Client: The target is a tail protein from a viral metagenome.

Target sequence: MKNIFSMDGVPGTTFTMTSTNASQALTAASLLSANGNRAIAALITCETNDVKFVFGTTPVSSGLGHVLGIGASIMINNSAGLKSFRFISSTADAHGVLQITPFFEPGR

Starting minibinder: SEEYRLRMMKFLREQLDRMLRVARRALKEGASKETMKRIIRQMESFLEFAQRYVESTGESEEVEELAADLKQFKQKLQEIEREVKKRQ

Structure prediction before any mutation:
Amino acid sequence: MKNIFSMDGVPGTTFTMTSTNASQALTAASLLSANGNRAIAALITCETNDVKFVFGTTPVSSGLGHVLGIGASIMINNSAGLKSFRFISSTADAHGVLQITPFFEPGR
Amino acid sequence: SEEYRLRMMKFLREQLDRMLRVARRALKEGASKETMKRIIRQMESFLEFAQRYVESTGESEEVEELAADLKQFKQKLQEIEREVKKRQ
């Protein structure tokens, strides 16, 4: 299967984050289940304006980073990826909104 | 696992609504043909995923409702696609 929407686990509560001119990580508390277990995956959808992202380093507006365009989604399929995800507005002062749905292992 | 399936179906409906809202706003705001094509591709991929979920899940009133929502989503997606093509 080559569909980018490949979701293992149980969806948790969707939360939002608005990009800025500075690098941001996903809100750690929002990636925990009610039982305190870490998310194993997340679906991230971009709205409003383009966002740039990287894993494990610092994105730069108009520089380093992958573009997540308006209406585009990515699926991050491991906890380490979620922890290392960093994002920034693709263009300074043109802030995007990420809709993030974490997924958790069933029964946890 | 019924609770698990209900949470998944709730998520699928919420994501369908979100994708429609994003697409319609982008169209209204005059997004480029390239941007609209990307949005449409994303919607098509998600619809395919959701349809497979419905096909793999046992029958229930909730699954039938989701199936109906997917049919409506497909119709709305086709309307958006036609509108984008007319702007050529």

Consultant: Every structure here, and every verdict on binding, is computed rather than measured.

Client: The first design is Q42N, in binder helix 2. Q42 rests against target A72 and hydrogen-bonds to the S73 backbone. Should I expect a boost in binding?

Consultant: Yes, a boost is predicted, so this becomes the incumbent. N42 keeps those contacts, adds packing with target F5 and G71, and hydrogen-bonds to the G71 backbone and S73 side chain. Binder R38 also gains target A72, while binder Q15 loses target L43. A closer fit around G71 may explain the gain.

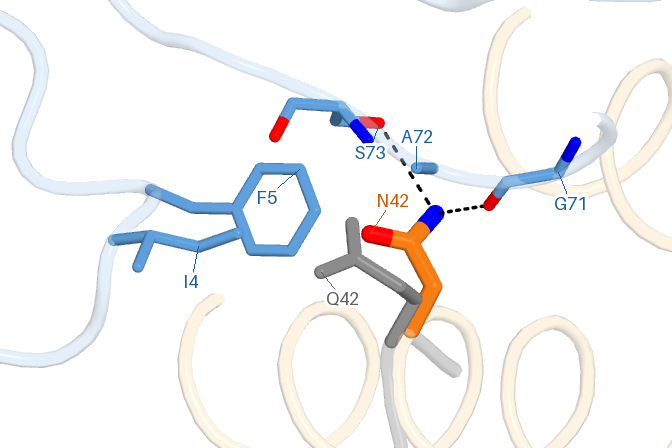
Q42N, with the old side chain gray, the new one orange, and target I4, F5, G71, A72 and S73 blue. Each close-up shows one of several predicted models, with close polar atoms joined by dashes; the description keeps to bonds found in a majority of the models.

Client: In helix 2, R38 lies against target G69 and A72 and hydrogen-bonds to the I70 backbone. Is R38T worse at binding than the incumbent?

Consultant: Yes, it is predicted to be worse. T38 retains only the A72 contact. Threonine is probably too short to reach the backbone that arginine bonds to.

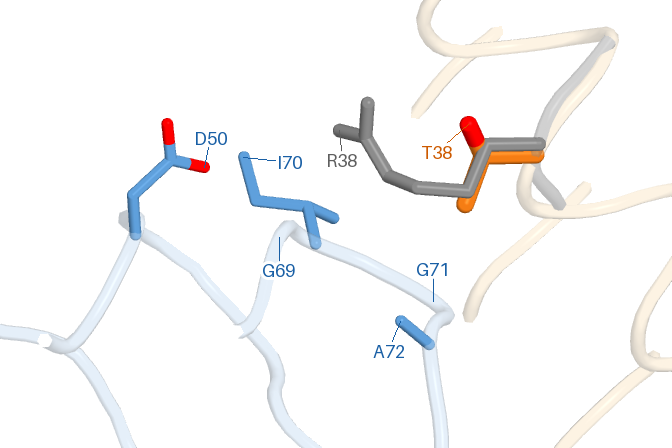
R38T with target D50, G69, I70, G71 and A72.

Client: Q15 in helix 1 hydrogen-bonds to target T45, while A31, in a binder loop, has no stable contact. Does Q15T+A31R sacrifice binding strength?

Consultant: No, predicted strength improves, and both swaps join Q42N in the incumbent. T15 gives up the T45 bond and just grazes target L43, while R31 hydrogen-bonds to the target's T48 backbone. Arginine's reach may supply a new anchor, but neither swap can be credited separately.

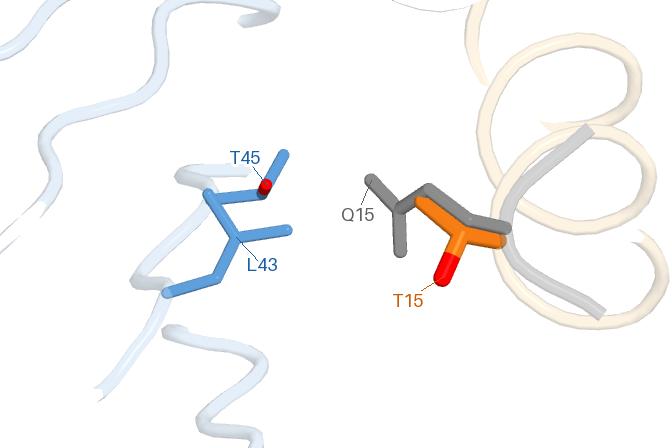
Q15T with target L43 and T45.

Client: S45 in helix 2 touches target F5, and its backbone hydrogen-bonds to target N3. Is S45G a weaker or stronger partner?

Consultant: Apparently neither, by the predictions, so S45 stays. Glycine loses the F5 contact but keeps the backbone bond, suggesting that the serine side chain contributes little.

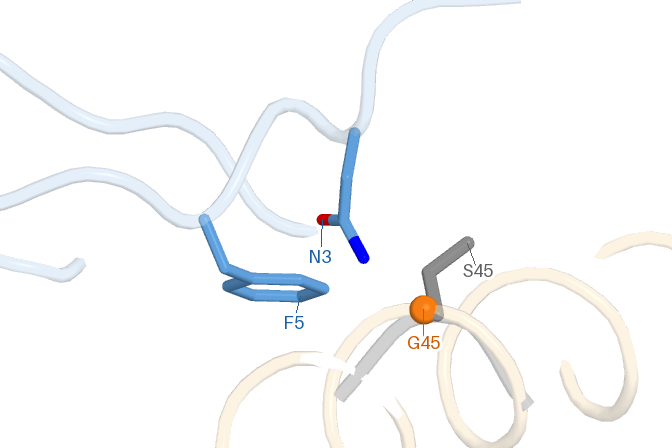
S45G with target N3 and F5.

Client: K86 in helix 3 makes no lasting contact with the target. Should I expect K86A to boost binding?

Consultant: No, expect no change, and the incumbent stands. Alanine makes no contact either, so the lysine's charge seems dispensable here.

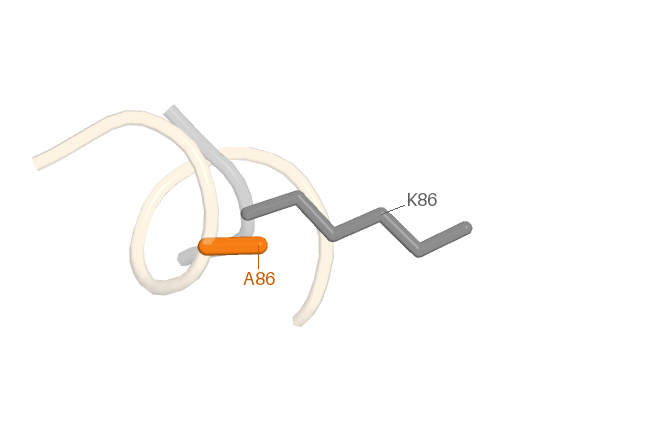
K86A, with no target residue close enough to draw.

Client: G58 sits in a binder loop, off the interface. Is G58P worse than the incumbent?

Consultant: No, their predicted binding is comparable, and G58 stays. Proline also sits clear of the target. It restricts the backbone far more than glycine, but this loop appears to accept that.

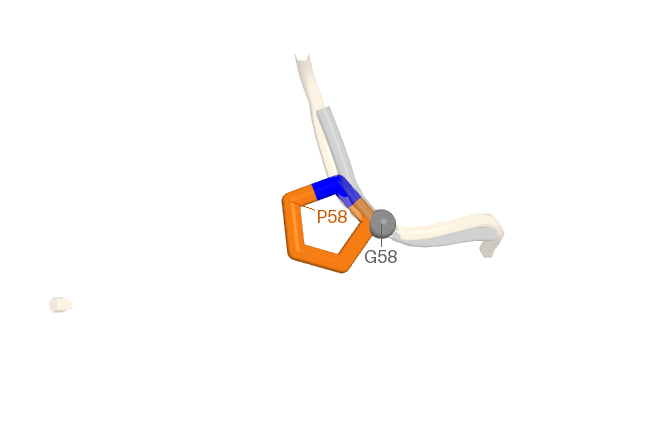
G58P, with no target residue near enough to show.

Client: Neither I80 nor E81, in helix 3, engages the target. Does I80V+E81K sacrifice binding strength?

Consultant: No, computed strength is preserved, leaving the incumbent in place. The pair trims a hydrophobic side chain and reverses a charge, but both positions remain off the interface, which probably explains the tie.

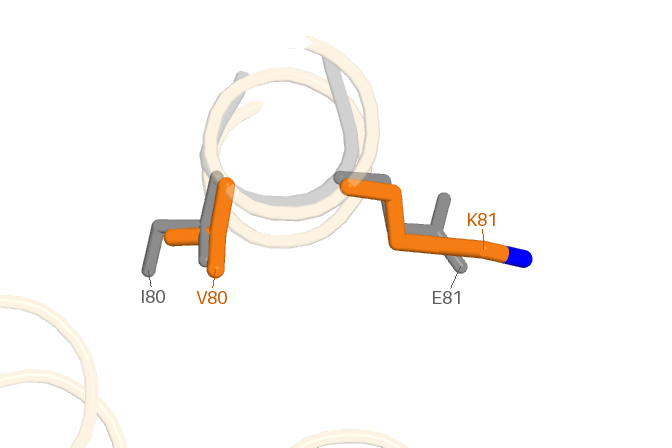
I80V+E81K, with no target residue within drawing range.

Client: L66 and L70, also in helix 3, likewise lack stable target contacts. Is L66F+L70V a weaker or stronger partner?

Consultant: Weaker, the predictions suggest, so both leucines stay. Neither new residue engages the target, and contacts do not explain the decline. A bulky ring and a shorter, branched side chain might disturb how the binder's own helices pack.

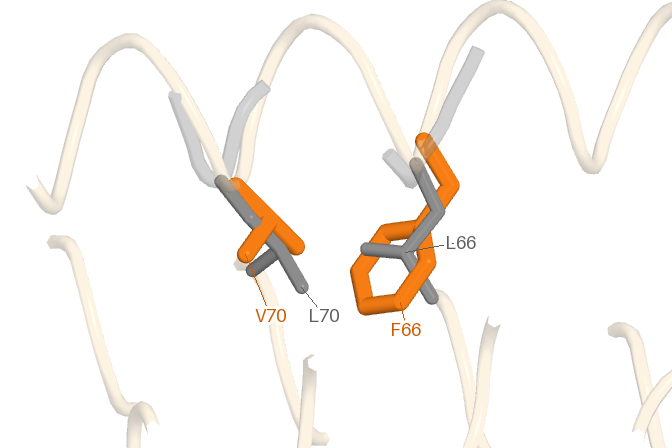
L66F+L70V, with no target residue close enough to appear.

Client: R87, at the end of helix 3, has no consistent partner on the target. Should I expect a boost from R87Q?

Consultant: No, expect no change, and R87 is retained. Glutamine finds no partner either, so this charge seems unimportant to the interface.

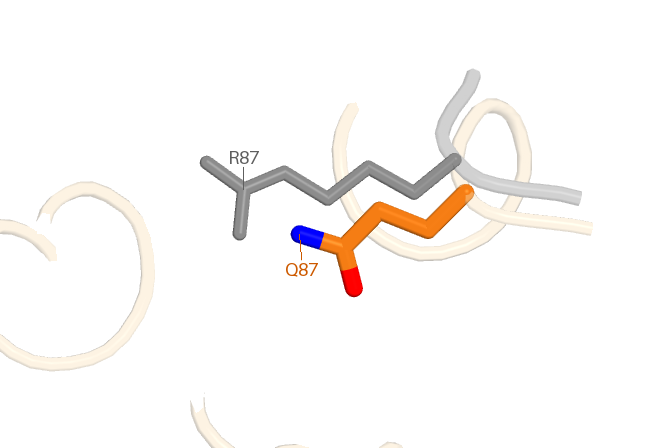
R87Q, with no target residue near enough to draw.

Client: In helix 2, I39 leans on target I70, and F46 on target F5. Is I39M+F46L worse than the incumbent?

Consultant: No, they are comparable as modelled, and the incumbent holds. M39 shifts to target G71, while L46 still meets F5. Binder T35 picks up target I70, and binder R18 forms a salt bridge with target E47. These moderately sized hydrophobic replacements seem to fit, though gains could be masking losses.

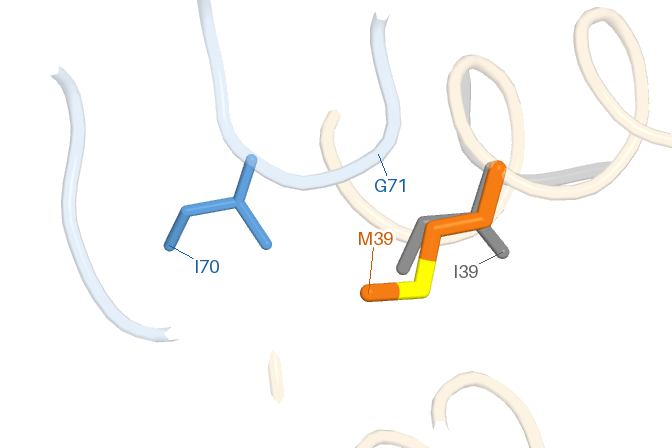
I39M with target I70 and G71.

Client: Take binder F46 alone, again starting from its contact with target F5. Does F46W sacrifice binding strength?

Consultant: Yes, a great deal of predicted strength is lost. W46 keeps F5 and reaches target L43, and binder R18 gains the salt bridge to target E47, but binder S45 loses its backbone bond to target N3. The larger ring may wedge helix 2 out of position, outweighing the added contacts.

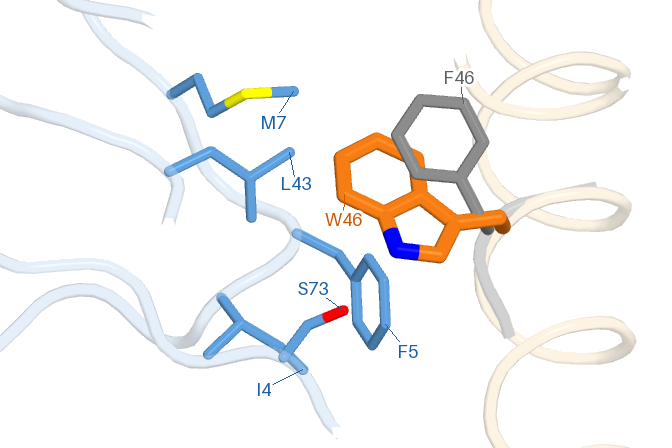
F46W with target I4, F5, M7, L43 and S73.

Client: E64 in helix 3 has no regular contact with the target. Is E64Q a weaker or stronger partner?

Consultant: Neither, as computed, so E64 remains. Q64 is also off the interface, where removing a charge plausibly matters little. Binder F11 loses its contact with target M7, at no evident cost.

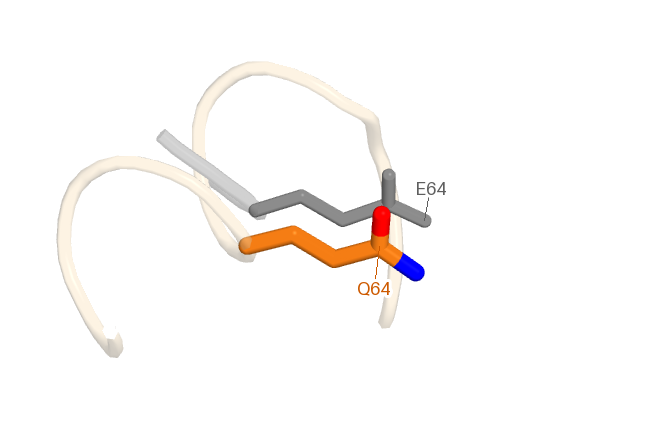
E64Q, with no target residue close enough to show.

Client: R18 in helix 1 lies against target Q99. Should I expect R18K to boost binding?

Consultant: No, expect a decline. Lysine keeps the positive charge and still touches Q99, so the contacts offer no explanation. Arginine's broad, flat guanidinium group may suit this polar patch better.

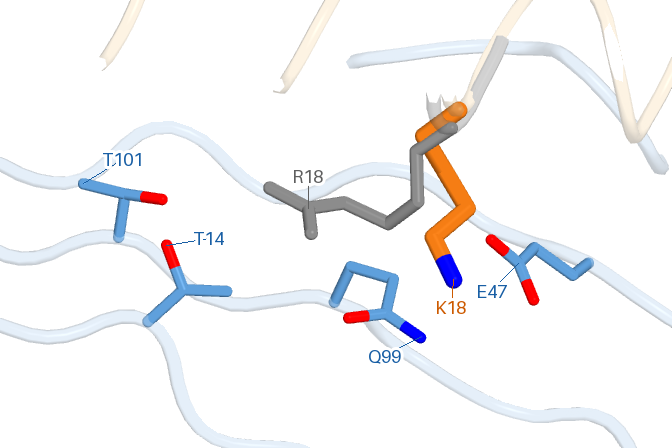
R18K with target T14, E47, Q99 and T101.

Client: Back to binder R38, which touches target G69 and A72 and bonds to the I70 backbone. Is R38N worse than the incumbent?

Consultant: Yes, its predicted binding is worse. N38 holds no stable contact, and a new one between binder R31 and target I70 does not make up the difference. As with threonine, a short polar side chain seems to lack the reach.

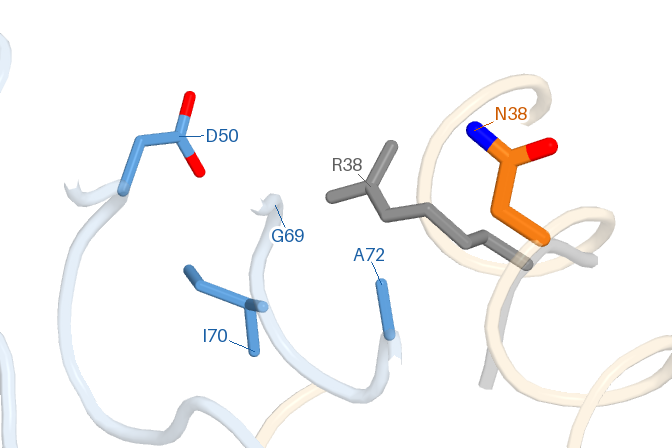
R38N with target D50, G69, I70 and A72.

Client: In helix 2, I39 touches target I70, while F49 sits against target F5 and M7. Does I39W+F49M sacrifice binding strength?

Consultant: Yes, predicted strength falls sharply. The binder cannot be placed reliably on the target, so the new contacts are unknown. Tryptophan may crowd I70, or methionine may cover F5 and M7 less well than a ring does. Either swap, or both, could be responsible.

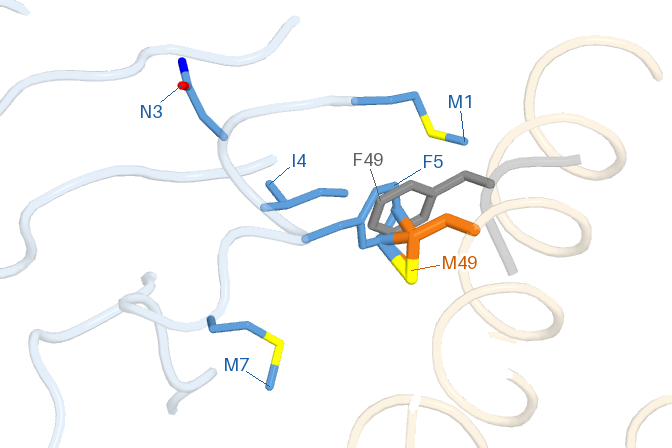
F49M with target M1, N3, I4, F5 and M7.

Client: Binder S45 still has its contact with target F5 and its backbone bond to target N3. Is S45Q a weaker or stronger partner?

Consultant: Apparently neither in the predictions, so the incumbent is unchanged. Glutamine keeps both interactions. Together with the glycine design, this suggests a tolerant position, since a backbone bond needs no particular side chain.

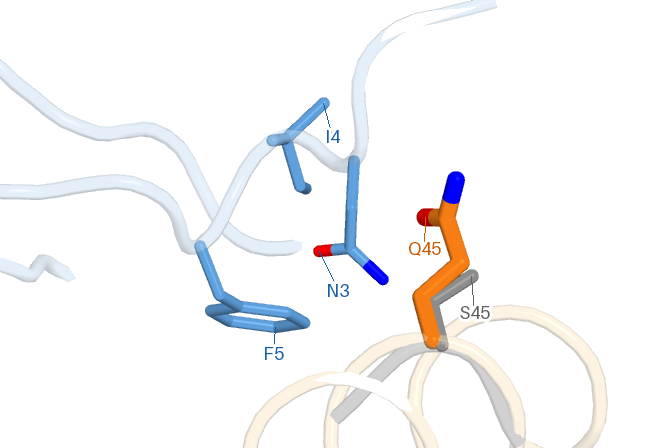
S45Q with target N3, I4 and F5.

Client: The incumbent's N42 nestles against target G71 and A72, hydrogen-bonding to the G71 backbone and to S73. Should I expect N42F to boost binding?

Consultant: No, expect about the same, and N42 stays. Phenylalanine loses the hydrogen bonds but spreads across target I4, F5, G71, A72 and S73. Broader packing may compensate for the lost polar interactions. Both residues touch G71, which the original glutamine does not.

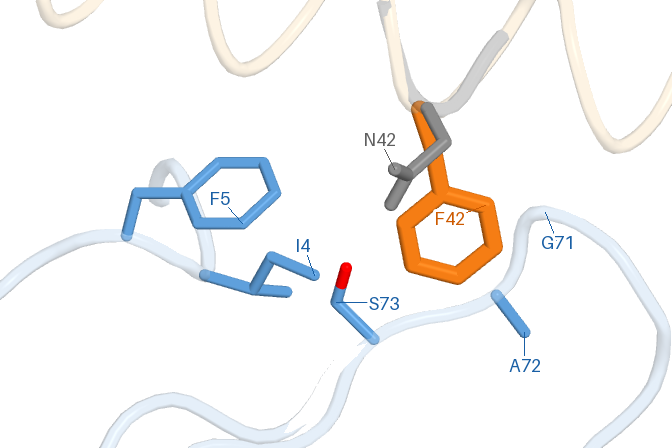
N42F with target I4, F5, G71, A72 and S73.

Client: Which design is best overall?

Consultant: The incumbent carrying Q15T+A31R+Q42N. It is predicted to bind far better than the starting design, and its interface is modelled with confidence.

Final sequence: SEEYRLRMMKFLRETLDRMLRVARRALKEGRSKETMKRIIRNMESFLEFAQRYVESTGESEEVEELAADLKQFKQKLQEIEREVKKRQ

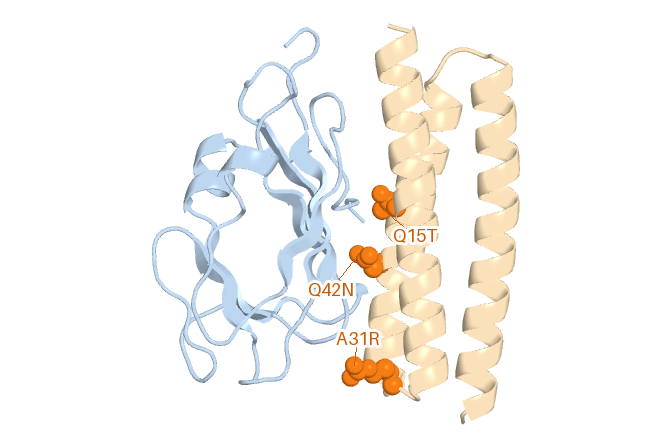
The whole final complex, with the target pale blue, the binder pale orange, and the side chains changed by Q15T+A31R+Q42N as orange spheres.

Client: What does this target want from a binder?

Consultant: The predictions favor hydrophobic cover for its nonpolar surface. Binder F46 and F49 meet target F5, with F49 also on M7, and binder I39 meets target I70. Methionine at 39 and leucine at 46 are tolerated together. In helix 1, F11 spans target M7, P11, L43, T101 and F103, while binder Y4, R7 and M8 gather around target V10 and P11, though no design tests those helix 1 positions.

They also favor arginine at binder position 38, apparently for its reach to the target's I70 backbone, and arginine over lysine at 18, beside target Q99. Position 42 does best with a side chain that fits against target G71 and A72, whether hydrogen-bonding asparagine or broadly packing phenylalanine. Binder T15 and R31 are favored as a pair, with R31 reaching the target's T48 backbone.

The predictions argue against short polar residues at 38, tryptophan at 46, and the pairs I39W+F49M and L66F+L70V, the latter despite lying off the interface. Binder positions 45, 58, 64, 80, 81, 86 and 87 accept the swaps tried, but with no expected gain in binding.